User: A binder for the tail assembly chaperone faces a mixed surface, with greasy helix side chains lying among charged groups and loops. How does it cover the first without stranding the polar atoms away from water? Here are the target and a 66-residue minibinder.

Target: MARLTLEQTHQELGIGSYVEKPIRYRDKNGNEAGGEVLILIASHDEIVKAPDVWKLKNKAELTIDQLKKALIFLTVYHEEGEKFFPTVEDTGRLSSEVIEALYKAADEVLDFSGKNSISNQTMSSGASSSSMELAEEQ

Starting binder: QRLMDLFLEARRIYLAKTGGPFEKDGALREFRRALKAHGFSRTLIEVFVHIARENFDEMLAQAEAQ

Predicted structure:
Amino acid sequence: MARLTLEQTHQELGIGSYVEKPIRYRDKNGNEAGGEVLILIASHDEIVKAPDVWKLKNKAELTIDQLKKALIFLTVYHEEGEKFFPTVEDTGRLSSEVIEALYKAADEVLDFSGKNSISNQTMSSGASSSSMELAEEQ
Amino acid sequence: QRLMDLFLEARRIYLAKTGGPFEKDGALREFRRALKAHGFSRTLIEVFVHIARENFDEMLAQAEAQ
Repeated sequence: MARLTLEQTHQELGIGSYVEKPIRYRDKNGNEAGGEVLILIASHDEIVKAPDVWKLKNKAELTIDQLKKALIFLTVYHEEGEKFFPTVEDTGRLSSEVIEALYKAADEVLDFSGKNSISNQTMSSGASSSSMELAEEQ
Repeated sequence: QRLMDLFLEARRIYLAKTGGPFEKDGALREFRRALKAHGFSRTLIEVFVHIARENFDEMLAQAEAQ
């Protein structure tokens, strides 16, 4: 295993590149609809600063809904360089089902939940594997 | 639910456990613990902790005014 560098790690993480994700939902007639979006691979700083898009005078007033909307606003793209939502307020214009689907797609790429993190695995090298099905730090 | 609501809850728990003073590094550890207990994901916790760290004195002043 080679010694890490910032440049190699940044490149391998794909920060600034896009991952295509399918989105499915029900249209007005109850039929399946959908397409693809691009998810921008954002850095840690971009993620933790996402709520700044609301320009709140008092940042302590931030709600969970606003945080989730800020995350999808900044990371979901129609095409490279073109955000899916023109403004953060536009995240309120779609159904809860579509918003949740977009958030889930972004989570799959950016691992907001942390469930896919290699560091969630507590196995040391050389030890027998064990079940970790009850780990729940989310 | 607001970030401030969660901060107030964490402060209450911290003071009950320690008797005070509400010291920044310990308070932020308890805040993180409270967010985890509410079931927030890792990213949501990191964002809320980042905001609380950057605005700690203002949030503490608001908490003490209540």

Reply: We can compare each variant with the working design, meaning the best one so far. All structures here are modelled, and their effects on binding are computed rather than measured.

User: Would changing the binder's methionine 4 to glutamine and phenylalanine 48 to tyrosine strengthen its grip?

Reply: No, the predicted grip is far weaker. Originally, Met4 rests on target Ala60, and Phe48, in the binder's third helix, lies against target Leu62, Ile64 and Leu67. The variant cannot be placed reliably, so its contacts are unknown. Added polarity at greasy spots may be the cost, but neither change can be singled out.

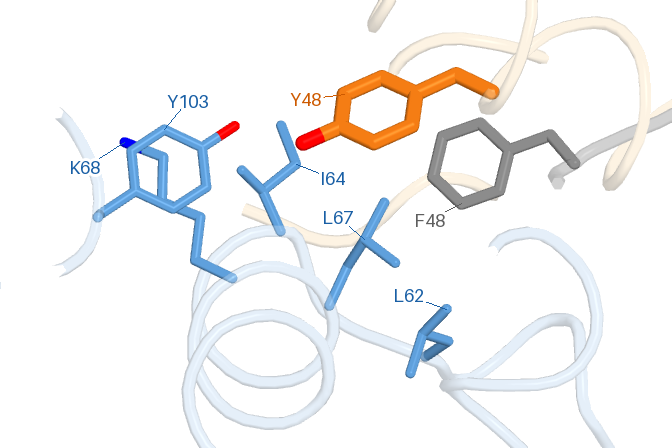
Phenylalanine 48 to tyrosine near target Leu62, Ile64 and Leu67, with the old side chain gray, the new one orange and target residues blue. Only one of the repeated predictions is pictured each time, with dashes for its possible hydrogen bonds; some don't hold up in repeat predictions, and the text doesn't count them.

User: Rate phenylalanine 31 to leucine plus threonine 43 to tyrosine as positive, negative or null for affinity.

Reply: Positive, the predictions suggest, and both enter the working design. Binder Thr43 hydrogen-bonds to the backbone of target Phe112. In a shifted pose, Tyr43 instead reaches target Ile47, Leu67, Leu71, Tyr103 and Leu110, and bonds to the Leu67 backbone. Burying the ring plausibly helps. Position 31, in the second helix, makes no lasting contact either way, though an indirect contribution remains possible.

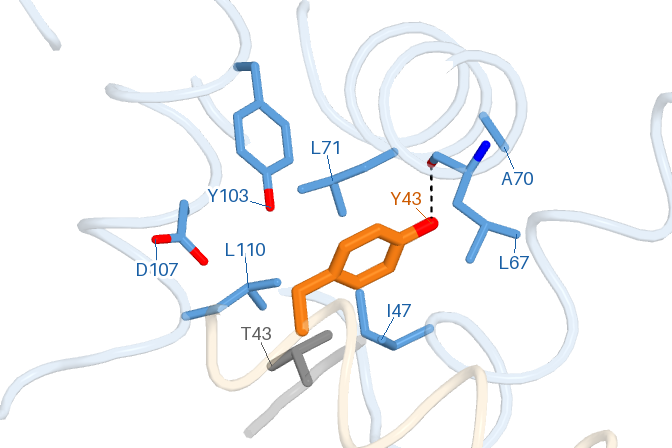
Threonine 43 to tyrosine among target Ile47, Leu67, Leu71, Tyr103 and Leu110.

User: True or false: with glutamate 46 to histidine, the binder no longer binds as well as the working design.

Reply: True, it is predicted to bind less well. Glu46, in the third helix, only grazes target Val48, and His46 finds no regular partner. That difference explains little, but binder Tyr43 also loses target Leu67, and binder Leu3 loses target Ala60, so the cost may be indirect.

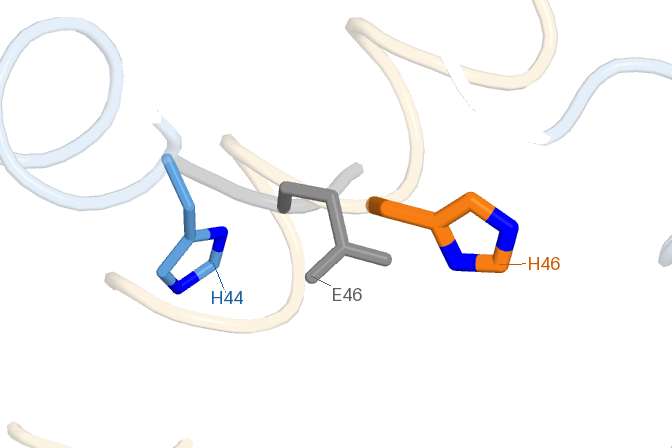
Glutamate 46 to histidine, shown with target His44.

User: Is the design with tyrosine 43 to arginine and histidine 50 to phenylalanine an improvement?

Reply: No, it is a large step backward in predicted binding. Arg43 forms a salt bridge with target Asp111 but gives up Leu67, Leu71 and Tyr103. Phe50 keeps the histidine's contact with target Val48 and adds Lys49. The binder shifts, and its Leu44 leaves target Ile64 and Lys68. The new charge pair apparently cannot repay the lost packing.

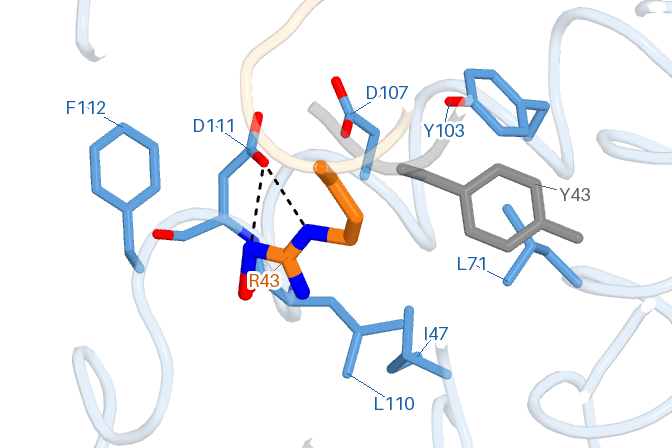
Tyrosine 43 to arginine near target Ile47, Leu110 and Asp111.

User: I'm deciding whether to order leucine 6 to phenylalanine with leucine 44 to glutamine. Does it bind better or worse?

Reply: Worse; computed binding drops. Position 6, in the first helix, merely brushes target Ile64 with either residue. Leu44, in the third, spans target Ile64, Leu67 and Lys68, whereas Gln44 retains only Leu67. A polar amide on this greasy patch is the likelier cause, although the changes are not separated.

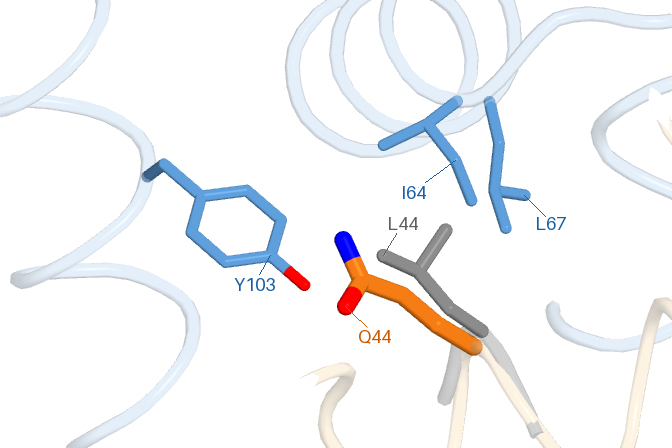
Leucine 44 to glutamine beside target Ile64, Leu67 and Tyr103, with the old binder laid onto the new pose.

User: Relative to the working design, does arginine 2 to glutamate with leucine 44 to histidine give a tighter or looser binder?

Reply: Much looser, as modelled. Arg2, in the binder's opening loop, forms a salt bridge with target Glu61. Glu2 moves to target Ile64, and the neighboring backbone hydrogen bonds to target Leu62 and Ile64 disappear. His44 bonds to target Tyr103 but loses Ile64 and Lys68. Disturbing both regions may explain the size of the drop.

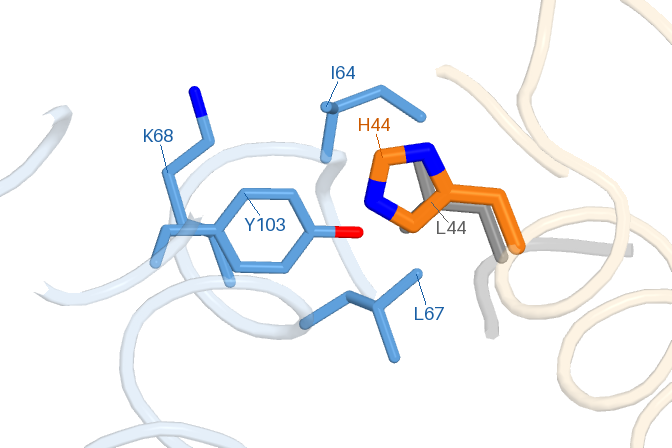
Leucine 44 to histidine among target Ile64, Leu67, Lys68 and Tyr103.

User: Would leucine 44 to tyrosine alone strengthen the grip?

Reply: No, it weakens the predicted grip. Tyr44 keeps target Ile64 and Leu67 and trades Lys68 for Tyr103. Glutamine and histidine also lose Lys68, so leucine's branched, nonpolar shape may fit best here. A lysine, despite its charged tip, offers a hydrocarbon stem to lean on.

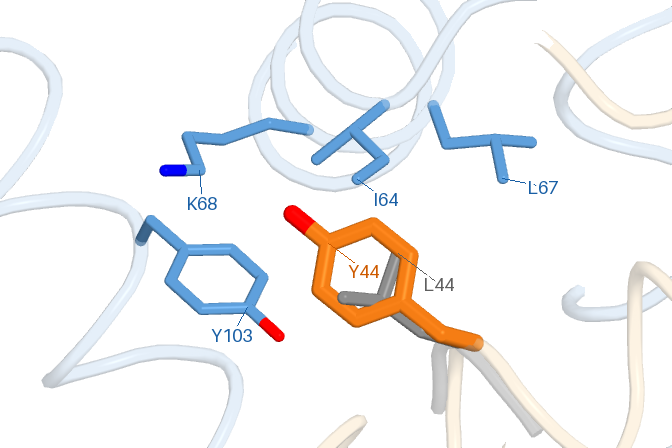
Leucine 44 to tyrosine with target Ile64, Leu67, Lys68 and Tyr103.

User: How would you rate methionine 4 to valine with serine 41 to asparagine: positive, negative or null?

Reply: Negative for predicted affinity. Val4 preserves the backbone bond and packing with target Ala60. Asn41, in the loop before the third helix, keeps serine's hydrogen bond to target Tyr103 and adds contact with Phe112. The pose moves and binder Leu3 loses target Ala60, but the contacts do not clearly explain the decline.

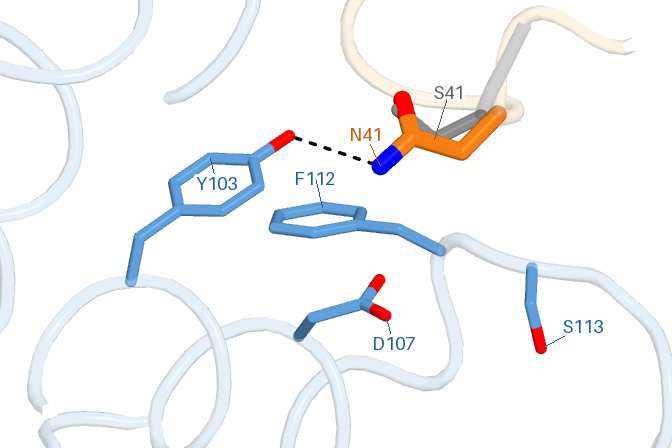
Serine 41 to asparagine near target Tyr103 and Phe112, with the old binder overlaid on the new pose.

User: True or false: arginine 2 to isoleucine with glutamate 46 to phenylalanine falls short of the working design.

Reply: True, it is expected to bind less well. Ile2 touches target Glu61 and Leu62 but cannot form arginine's salt bridge. Phe46 covers target His44, Ile47 and Val48, far more than glutamate does, while binder Val47 loses target Ile47. The added greasy contact seems not to offset those losses.

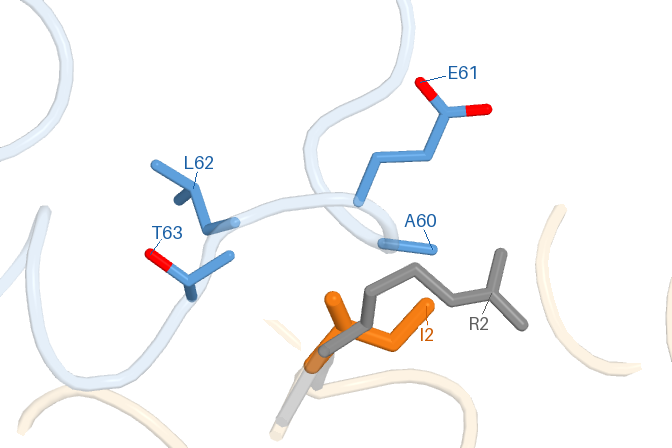
Arginine 2 to isoleucine beside target Glu61 and Leu62, with the old binder superimposed on the new pose.

User: Is histidine 50 to arginine with asparagine 55 to serine an improvement?

Reply: No, the predictions make it a step backward. Arg50 stays against target Val48 and gains a hydrogen bond to target His44. Position 55, farther along the third helix, hardly reaches the target either way. Meanwhile binder Tyr43 loses packing against target Leu67 and Leu110, and binder Leu44 trades target Ile64 for Tyr103, which may outweigh the new bond.

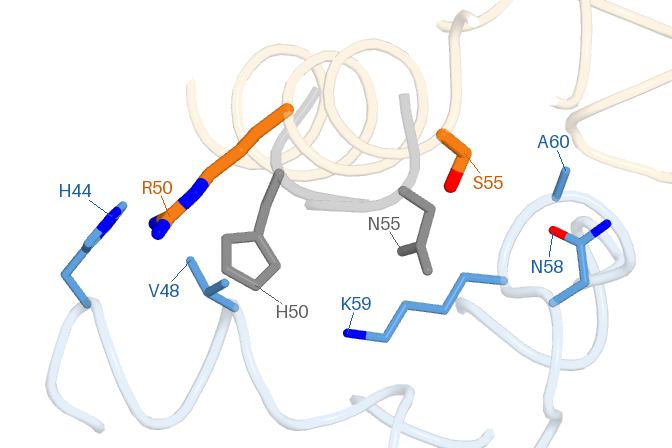
Histidine 50 to arginine and asparagine 55 to serine, with target His44, Val48, Asn58 and Lys59.

User: Is the design with only arginine 2 to glutamate tighter or looser?

Reply: Looser, by prediction. The salt bridge to target Glu61 goes, Glu2 turns to target Ile64, and binder Gln1 and Leu3 lose their backbone bonds to the target. Repulsion between the glutamates plausibly unsettles this segment. The drop is smaller than with His44 included, suggesting that histidine carries its own cost.

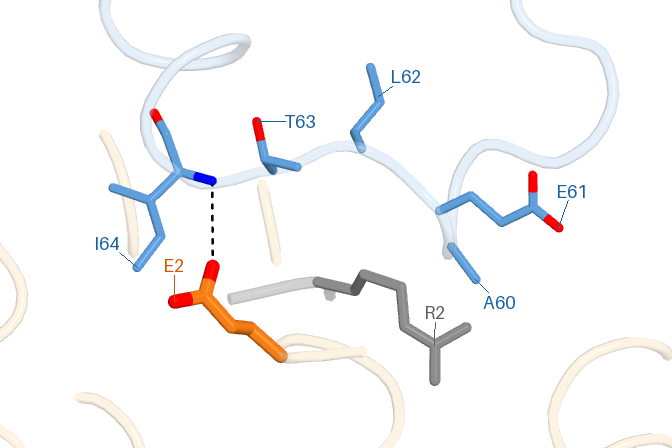
Arginine 2 to glutamate alongside target Glu61, Leu62 and Ile64.

User: Suppose I order leucine 3 to valine. Does it bind better or worse?

Reply: Better; predicted binding improves, and Val3 joins the working design. At the start of the first helix, Leu3 touches target Ala60, Leu62 and Leu67. Valine lets go of Leu67 but keeps the others, including the backbone bond to Leu62. No new contact explains the gain; perhaps the shorter side chain is simply easier to accommodate.

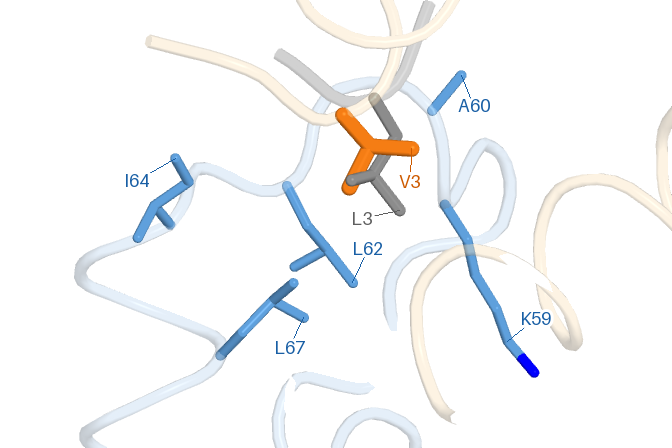
Leucine 3 to valine near target Ala60, Leu62 and Leu67.

User: Against that working design, is returning tyrosine 43 to threonine tighter or looser?

Reply: Looser in the predictions. The binder repositions, and Thr43 keeps only target Leu71 from the ring's broad set of partners, while hydrogen-bonding to Asp107. This isolated change supports the idea that the tyrosine's packing is useful in this version of the binder.

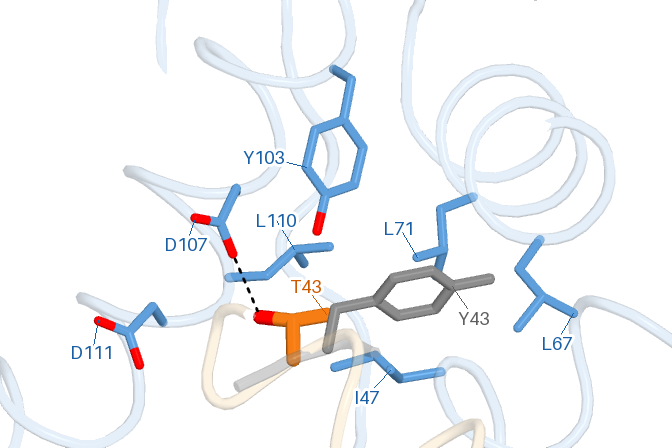
Tyrosine 43 to threonine among target Leu67, Leu71, Tyr103 and Asp107.

User: Would histidine 50 to valine strengthen the hold on the target?

Reply: No, modelled binding stays roughly where it is, so His50 remains. Both side chains rest on target Val48, which suggests the histidine ring is not essential. Binder Ile51 gains contact with target Pro51, and binder Glu54 a salt bridge with target Lys59, without evident net benefit.

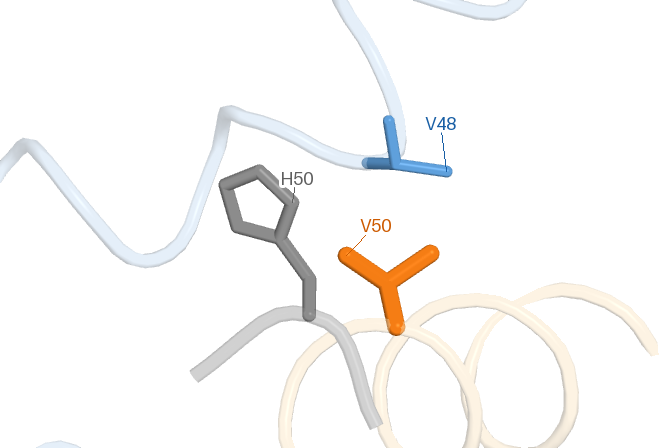
Histidine 50 to valine beside target Val48.

User: Rate tyrosine 43 to threonine together with phenylalanine 48 to methionine.

Reply: Positive for computed affinity, and both are carried forward. Phe48 has no consistent target contact in the working design, whereas Met48 settles against target Ile64 and Leu67 as the pose shifts. Thr43 exchanges the ring's packing for a hydrogen bond to target Asp107, binder Phe40 reaches target Ile64, and binder Arg42 bonds to target Ser113. Since Thr43 alone is unfavorable, methionine makes the difference here, perhaps because its flexible, nonpolar chain adapts to the patch.

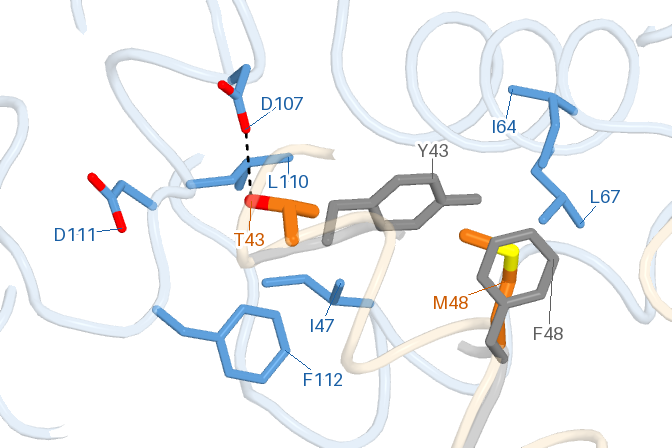
Tyrosine 43 to threonine and phenylalanine 48 to methionine, with target Ile64, Leu67 and Asp107.

User: True or false: with phenylalanine 40 to leucine and glutamate 46 to histidine, the binder no longer matches the working design.

Reply: True, predicted binding is weaker. Loop residue Leu40 still meets target Ile64, with a smaller side chain. Glu46 now lies against target Phe112, while His46 only skims Val48. Binder Arg42 gains a salt bridge with target Asp111, apparently too little to compensate. His46 is also unfavorable alone in an earlier design, but Leu40 may share the blame.

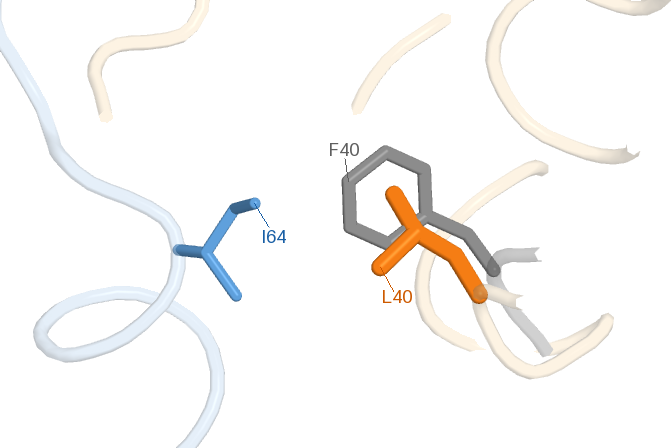
Phenylalanine 40 to leucine next to target Ile64.

User: Which design ranks best overall?

Reply: The one carrying leucine 3 to valine, phenylalanine 31 to leucine and phenylalanine 48 to methionine, with position 43 back at threonine. It is predicted to bind far better than the start.

Its sequence: QRVMDLFLEARRIYLAKTGGPFEKDGALRELRRALKAHGFSRTLIEVMVHIARENFDEMLAQAEAQ

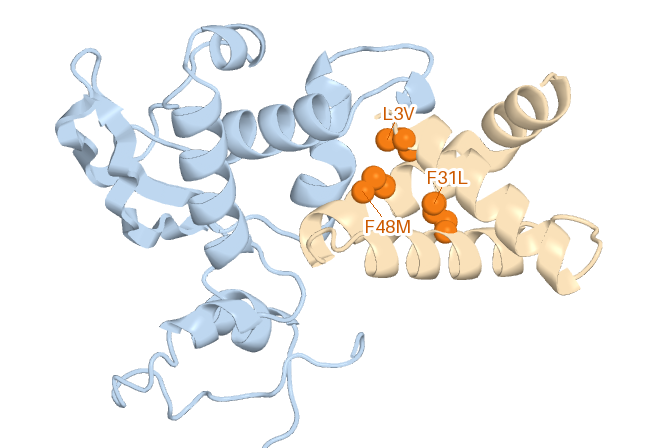
The whole final complex, with the target pale blue, the binder pale orange and side chains that differ from the start as orange spheres.

User: What does this target want from a binder?

Reply: The predictions favor nonpolar cover over target Ile64 and Leu67, supplied by binder Phe40, Leu44, Val47 and Met48. They also favor an opening segment that hydrogen-bonds to the backbone of target Ala60, Leu62 and Ile64, with a positive Arg2 facing target Glu61 and a compact Val3 beside it.

Binder position 43 depends on its surroundings. Tyrosine is preferred alongside Phe48, but threonine bonded to target Asp107 ranks higher when paired with Met48; tyrosine with Met48 is untested. Position 50 accepts histidine or valine against target Val48, and the contribution of Leu31 is unresolved.

The predictions argue against glutamate at position 2, polar or aromatic replacements for Leu44, and histidine at 46. They also discourage chasing a new salt bridge or hydrogen bond at the expense of the central packing.